# Side-chain swaps in a nanobody against tRNA 2-thiouridine synthesizing protein A

The target was tRNA 2-thiouridine synthesizing protein A, a small sulfur carrier from Gammaproteobacteria.

Target sequence: MDSSQLKIVTIDAIGQPCPMPLLMLKRALKANSITETKFHLISSDENSEVDILRYCQLHHLQCRFQMISDHEFHYEIAQNMQD

Starting nanobody (VHH): EVQLVESGGGLVQTGGSLRLSCTASGSTSNFYFRGWYRQVPGTQYELVAGIYGNGRILYEDSVKGRFTISRDNAKNTLYLQMNSLKPEDTGMYYCAGFDLENNPDSWGQGTQVTVSS

Structure prediction before any mutation:
């Protein structure tokens, strides 16, 4: 697999209450090959950080979190390269 | 398949109380999260209060100290005790449950809460 050519799937969870951002991520992970896909999730729910980071940790996924504002949170999720 | 039915809504005066009930048709032990949501007219659902499977509870800031979520596992029932009600609490209240494994969202039909000034 050419790692420089990963498909990007954007998950727009703005306005979705807890626990919907995590559920949307899980559905996207089920529908796409983790070896070929990088996921970008956007949420306005402050509880999404706890839900998503915990899920990624438990499932050995790489997750990069960025808080844009008090009401906009971004997550980049991908296969953990070290595993 | 789990069906959820809400009850307990109605018309109350400012400062009044209501207790909402959400009865499930079967076991709720597989839910990751269960909660009460309300729809602000013309917008999206907002979480009012919820319980994770591990027992952690969340409240919307505007209801903290006034509302109490609880559950009775023997009756498969989720409750929302609403005290010190305000006109801004007016809305359609929905009970929902979410299972991470099978992904069928379970939503009730809603119960109307109207708080008059």
């Amino acid at each position: 697999m050419d790692s420089s050519q990963l498909k990007i799937v954007t998950i727009d969870a703005i306005g979705q209450p807890c626990p919907m951002p995590l559920l949307m991520l899980k559905r996207a992970l089920k529908a796409n090959s983790i070896t070929e896909t990088k996921f970008h999730l956007i949420s306005s729910d402050e509880n999404s950080e706890v839900d998503i980071l915990r899920y990624c940790q438990l499932h050995h996924l790489q997750c990069r979190f960025q808080m844009i504002s008090d009401h906009e949170f971004h997550y980049e999720i991908a296969q953990n390269m070290q595993d | 398949e789990v069906q959820l039915v809400e009850s307990g809504g109605g018309l109350v005066q400012t400062g009044g109380s209501l207790r909402l009930s959400c009865t499930a048709s079967g076991s709720t032990s597989n839910f990751y999260f269960r909660g009460w949501y309300r729809q602000v007219p013309g917008t999206q659902y907002e979480l009012v209060a919820g319980i994770y499977g591990n027992g952690r509870i969340l409240y919307e800031d505007s209801v903290k100290g006034r509302f109490t979520i609880s559950r009775d596992n023997a009756k498969n029932t989720l409750y929302l005790q609403m005290n010190s009600l305000k006109p801004e609490d007016t809305g359609m209240y929905y009970c929902a449950g979410f299972d991470l494994e099978n992904n069928p969202d379970s939503w009730g039909q809603g119960t109307q809460v109207t708080v008059s000034s």

The site on the target comprised a loop carrying Pro17, Cys18 and Pro19, a helix running from hydrophobic Met20, Leu22 and Leu23 to basic Lys26 and Arg27, and another helix bearing Asp51. Numbering is sequential along each chain and follows no antibody scheme.

All structures and effects on binding were computed from a model's assessment of the interface, and none was measured. Each mutant was built on, and compared with, the best design so far, called the incumbent.

## F33Y and L100F

The binder's Phe33, in CDR1, rested on target Cys18 and Pro19. Its Leu100, in CDR3, touched target Leu22 and Lys26 and made a backbone hydrogen bond to that lysine. Applied together, F33Y and L100F were predicted to strongly disfavor binding. No reliable pose emerged, so neither the added hydroxyl nor the larger ring could be singled out. The starting design stayed.

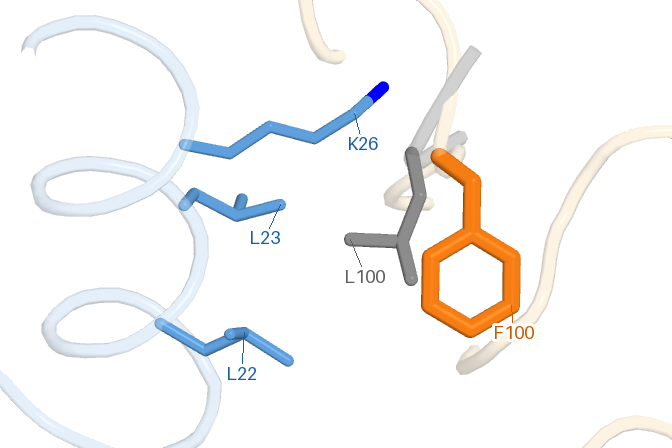
L100F laid onto the earlier pose by target Leu22, Leu23 and Lys26, with the old side chain gray, the new one orange and target residues blue. Only one of the repeated predictions is pictured each time, with dashes for its possible hydrogen bonds; some don't hold up in repeat predictions, and the text doesn't count them.

## E101A and P104L

In the binder's CDR3, Glu101 grazed target Lys26, while Pro104 had no lasting contact. These swaps strengthened predicted binding, and the mutant became the incumbent.

Ala101 still grazed Lys26, and Leu104 brushed target Leu23 and Arg27. Binder Asn103 gained a backbone hydrogen bond to Arg27, and binder Asp105 took over from Phe98 against Leu23. Removing the proline may have let the loop settle, although neither swap was tested alone.

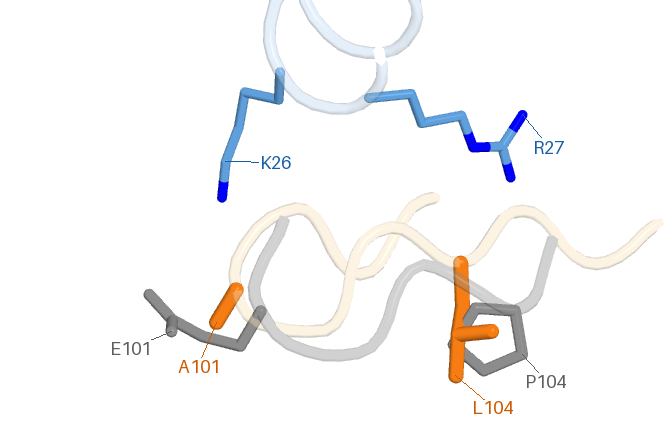
E101A and P104L beside target Lys26 and Arg27.

## Y52R

Binder Tyr52, in CDR2, hydrogen-bonded to target Asp51. Carrying Y52R, the binder formed a far weaker modelled interaction than the incumbent did. It could not be placed with confidence. Arginine can pair with aspartate, but its length and shape probably did not suit this spot.

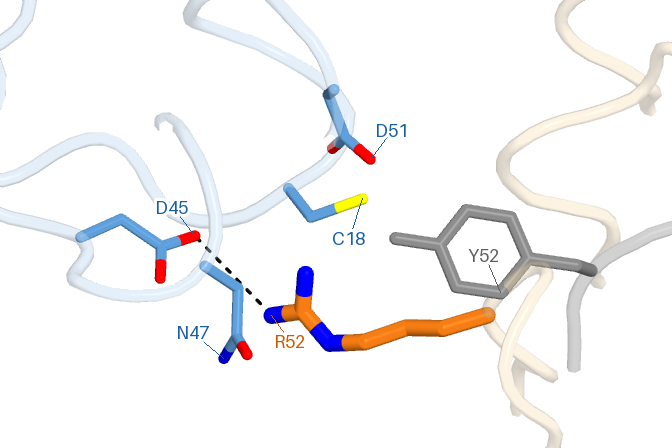
Y52R with target Cys18, Asp45, Asn47 and Asp51.

## D105W

Binder Asp105, in CDR3, lay against target Leu23 and formed a salt bridge with Arg27. D105W was notable for greatly impairing predicted binding.

The pose shifted, putting the tryptophan on target Pro19 and Met20. Binder Arg56 gained a salt bridge to target Asp51, but binder Tyr32 lost its hydrogen bond there. The original charge pair likely helped hold the nanobody in register.

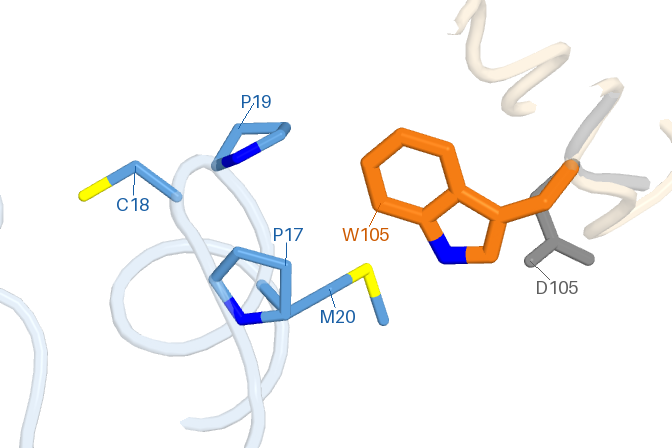
D105W by target Pro17, Cys18, Pro19 and Met20, with the old binder laid onto the new pose.

## F33G

The ring of binder Phe33 covered target Cys18 and Pro19. With F33G, the binder was predicted to rank far below the incumbent. No dependable pose remained, plausibly because glycine removed the packing surface and loosened CDR1.

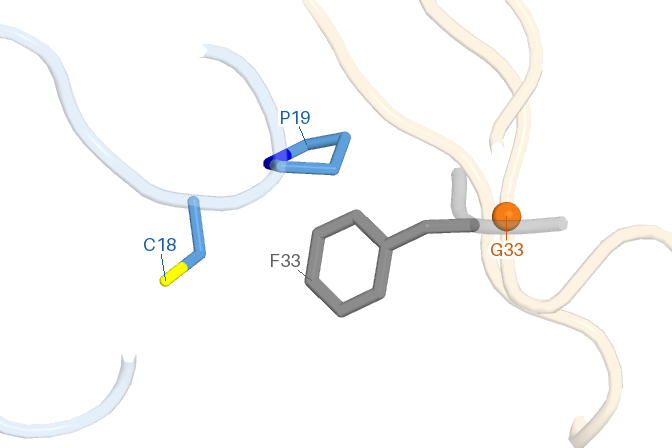
F33G opposite target Cys18 and Pro19.

## R34M and N103M

Binder Arg34, in CDR1, made no consistent target contact. Binder Asn103, in CDR3, touched target Lys26 and Arg27, with a backbone hydrogen bond to the latter. The double swap helped computed binding and was carried forward.

Met103 kept those contacts and also reached target Lys30, while Met34 stayed off the interface. Methionine can lie along the hydrocarbon stems of lysine and arginine, which may explain the gain, though an indirect effect of R34M remained possible.

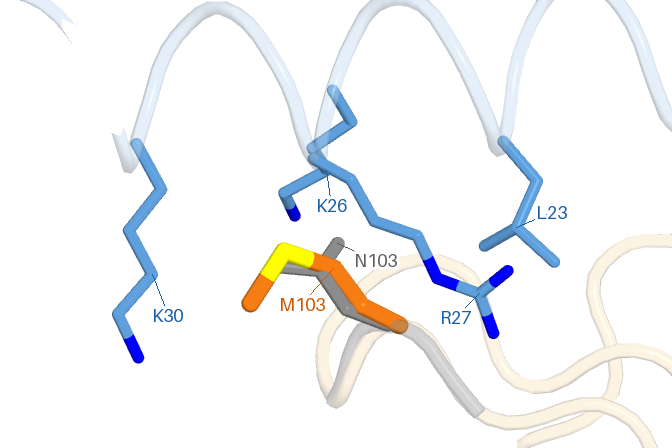
N103M alongside target Leu23, Lys26, Arg27 and Lys30.

## F98Y

Binder Phe98, in CDR3, sat against target Pro19 and Met20. Applied to the incumbent, F98Y heavily disfavored binding in the prediction. The mutant had no trustworthy pose, suggesting that this nonpolar patch offered a hydroxyl too little room or no partner.

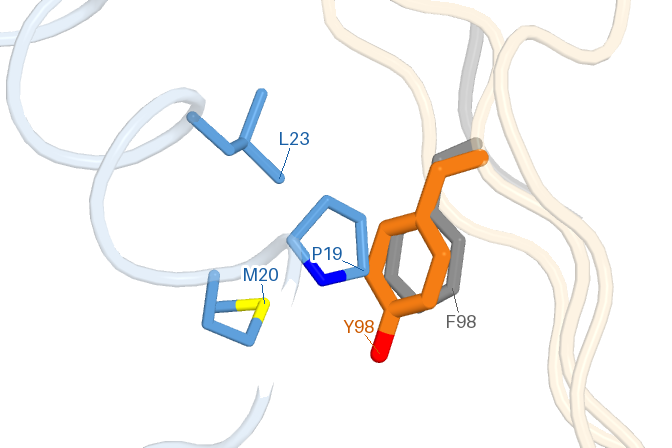
F98Y near target Pro19, Met20 and Leu23.

## F33Y and A101V

Binder Phe33 met target Cys18 and Pro19, and binder Ala101 only skimmed target Lys26. These CDR1 and CDR3 swaps sharply weakened predicted binding, and the pose became uncertain. Both mutants containing F33Y had fared badly, which cast suspicion on the hydroxyl without isolating it.

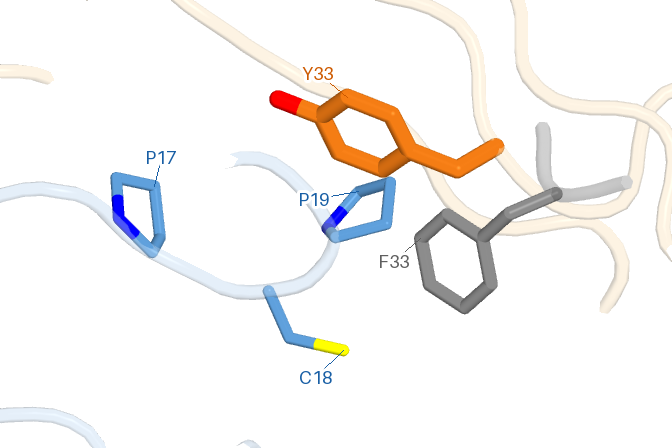
F33Y beside target Pro17, Cys18 and Pro19.

## Y32I and Y52H

Binder Tyr32 and Tyr52 both touched and hydrogen-bonded to target Asp51, and Tyr32, in CDR1, also leaned on target Pro19 and Leu22. Carrying Y32I and Y52H, the binder was expected to interact far more weakly than the incumbent. No convincing pose was found. Isoleucine lacks a side-chain donor and histidine is shorter than tyrosine, so both bonds may have failed.

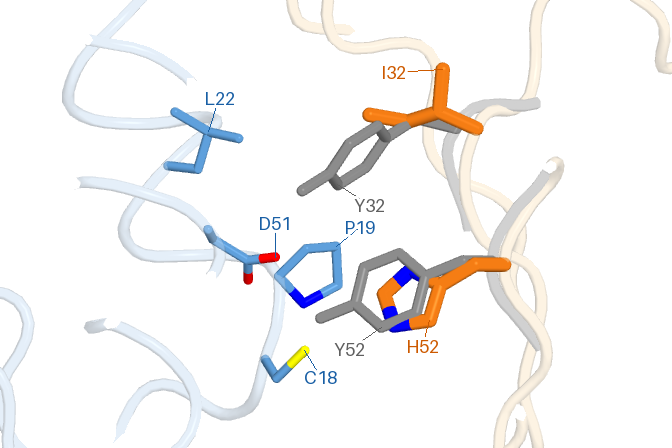
Y32I and Y52H laid onto the earlier pose, with target Cys18, Pro19, Leu22 and Asp51.

## Y32A and D105R

Binder Tyr32 spanned target Pro19, Leu22 and Asp51, while binder Asp105 engaged target Leu23 and Arg27. This pair of swaps severely impaired modelled binding.

Ala32 made no stable contact, Arg105 lay on target Met20, and binder Leu100 let go of target Leu22 and Lys26. Losing the ring, placing a positive charge near Arg27, or both could have been responsible.

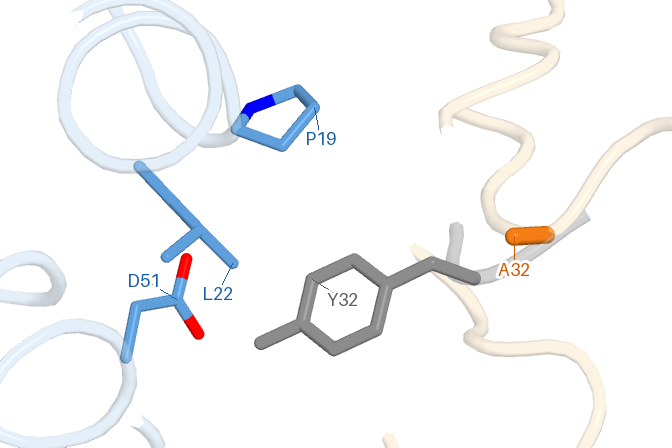
Y32A with target Pro19, Leu22 and Asp51.

## Y52F

Binder Tyr52 touched target Asp51 and hydrogen-bonded to it. With Y52F, the binder's predicted binding ranked below the incumbent's.

Phe52 still touched Asp51 but made no hydrogen bond, and binder Tyr32 lost its packing there. Since only the hydroxyl was removed, that bond probably mattered. The loss was milder than with arginine, suggesting that the ring contributed too.

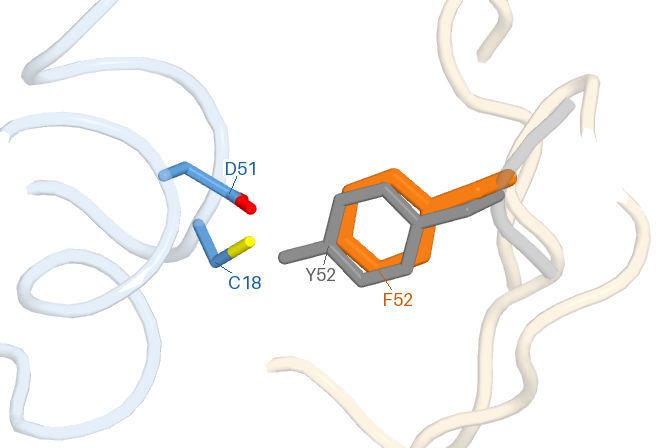
Y52F next to target Cys18 and Asp51.

## F33R

Binder Phe33 offered a nonpolar face to target Cys18 and Pro19. The F33R swap badly hurt computed binding. The model found no firm placement, perhaps because burying a charge against this loop was too costly.

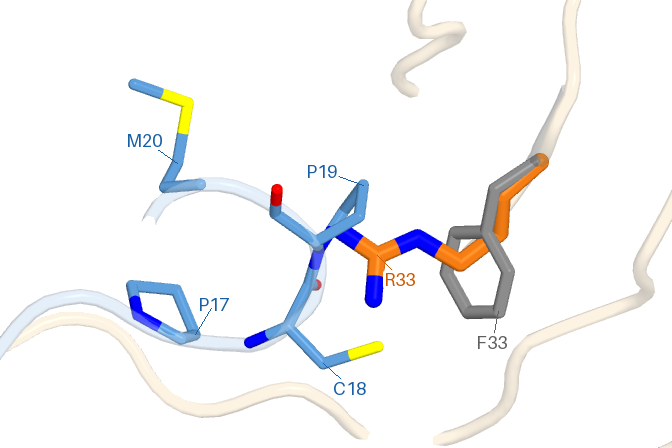
F33R laid onto the earlier pose, by target Pro17, Cys18, Pro19 and Met20.

## L100I

Binder Leu100 by now touched target Leu22, Leu23, Lys26 and Tyr55, with its backbone hydrogen bond to Lys26. Applied to the incumbent, L100I favored predicted binding, and it was kept.

Ile100 retained the first three contacts but lost Tyr55 and the hydrogen bond, while binder Phe98 regained target Leu23. Branching nearer the backbone may have improved the fit, but the contacts alone did not explain the gain.

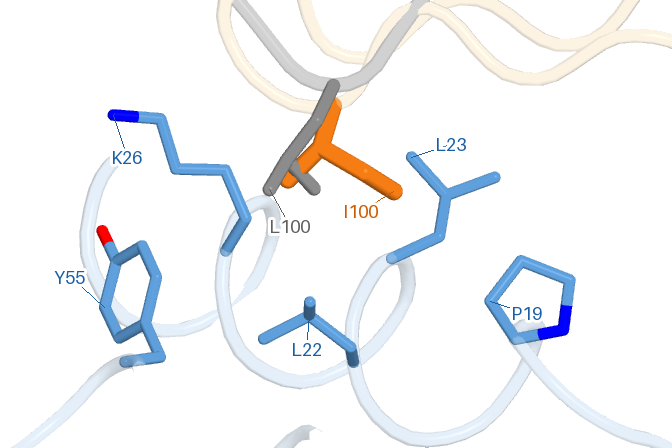
L100I among target Pro19, Leu22, Leu23, Lys26 and Tyr55.

## R56W

Binder Arg56 made glancing contact with target Val50. This CDR2 swap left predicted binding about as it was, and the incumbent stayed. Trp56 merely brushed target Arg54, so the position seemed too peripheral to matter much.

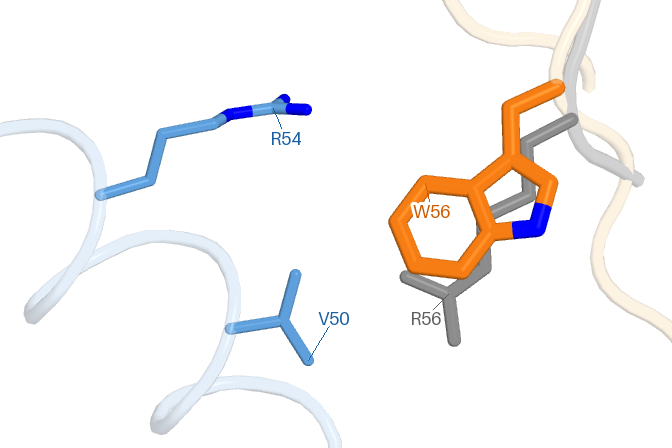
R56W near target Val50 and Arg54.

## Y32R and M103W

Binder Tyr32 contacted target Pro19, Leu22 and Asp51, and binder Met103 lay along target Lys26, Arg27 and Lys30. Carrying Y32R and M103W, the binder formed a much weaker computed interaction than the incumbent. Its pose was unresolved. Either a charge beside Leu22 or a rigid indole against the helix might have disrupted the fit.

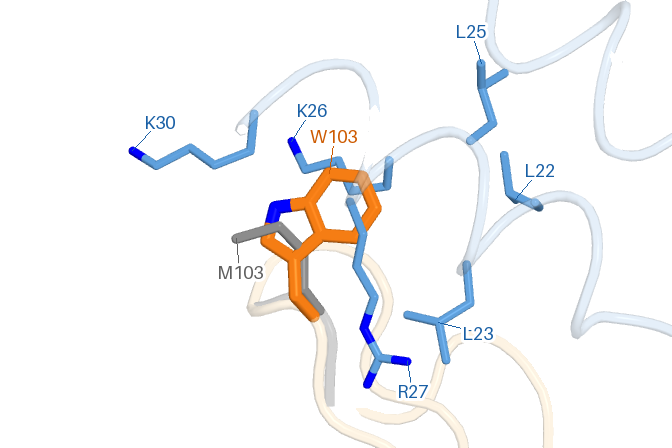
M103W laid onto the earlier pose, by target residues including Lys26, Arg27 and Lys30.

## F33I

Binder Phe33 pressed against target Cys18 and Pro19. F33I merited a look because it impaired predicted binding, though less than glycine or arginine had.

Ile33 reached only Pro19, and binder Leu47 met Cys18 instead. Binder Ile100 traded target Lys26 for Pro19, binder Phe98 lost target Leu23, and binder Asp61 approached the like-charged target Glu46. A smaller hydrophobic group apparently replaced the ring only in part.

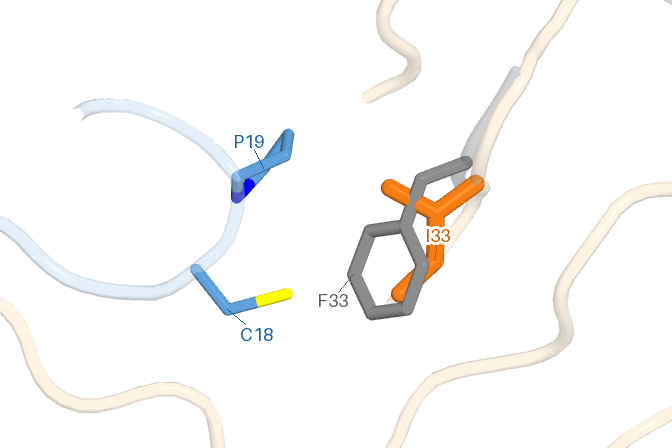
F33I against target Cys18 and Pro19.

## F33I and Y52F

Binder Phe33 covered target Cys18 and Pro19, and binder Tyr52 hydrogen-bonded to target Asp51. With both swaps, the binder was expected to rank far below the incumbent.

Ile33 held only Pro19, Phe52 scarcely reached Cys18 and Asp51, and binder Asp61 again neared target Glu46. Each swap had been unfavorable alone, and their costs appeared to accumulate.

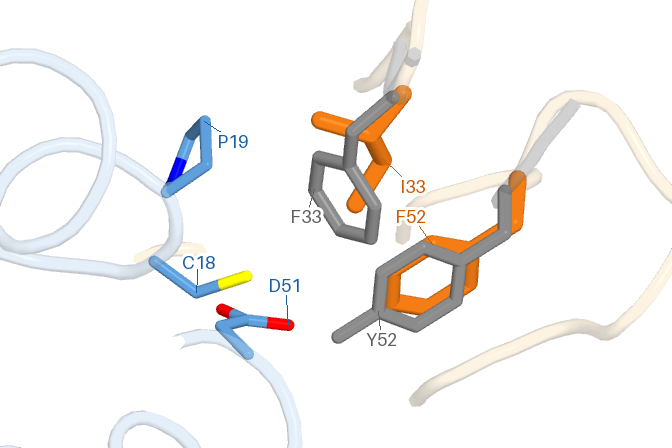
F33I and Y52F with target Cys18, Pro19 and Asp51.

## The final design and what the target wants

The best design carried R34M, L100I, E101A, N103M and P104L. It was predicted to bind far better than the start, with a confidently modelled interface.

Final sequence: EVQLVESGGGLVQTGGSLRLSCTASGSTSNFYFMGWYRQVPGTQYELVAGIYGNGRILYEDSVKGRFTISRDNAKNTLYLQMNSLKPEDTGMYYCAGFDIANMLDSWGQGTQVTVSS

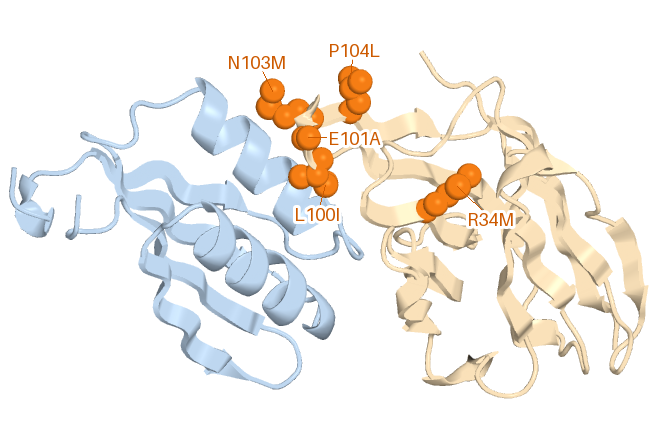
The final complex, with the target pale blue, the binder pale orange and side chains that differ from the start as orange spheres.

The predictions favored phenylalanines at binder positions 33 and 98 around target Pro19, tyrosines at 32 and 52 bonding to target Asp51, and an aspartate at 105 facing target Arg27. The case for Tyr32 rested on its contacts and on double swaps. Binder Tyr37, Gln44 and Leu58 also met the target but were never varied.

Every predicted gain involved CDR3 along the target helix. Isoleucine was preferred at binder position 100, while nonpolar residues at 101, 103 and 104 were supported only as parts of pairs. The predictions argued against shrinking or charging position 33, adding a hydroxyl at 98 and probably 33, removing the hydroxyl at 52, and giving up the salt bridge at 105.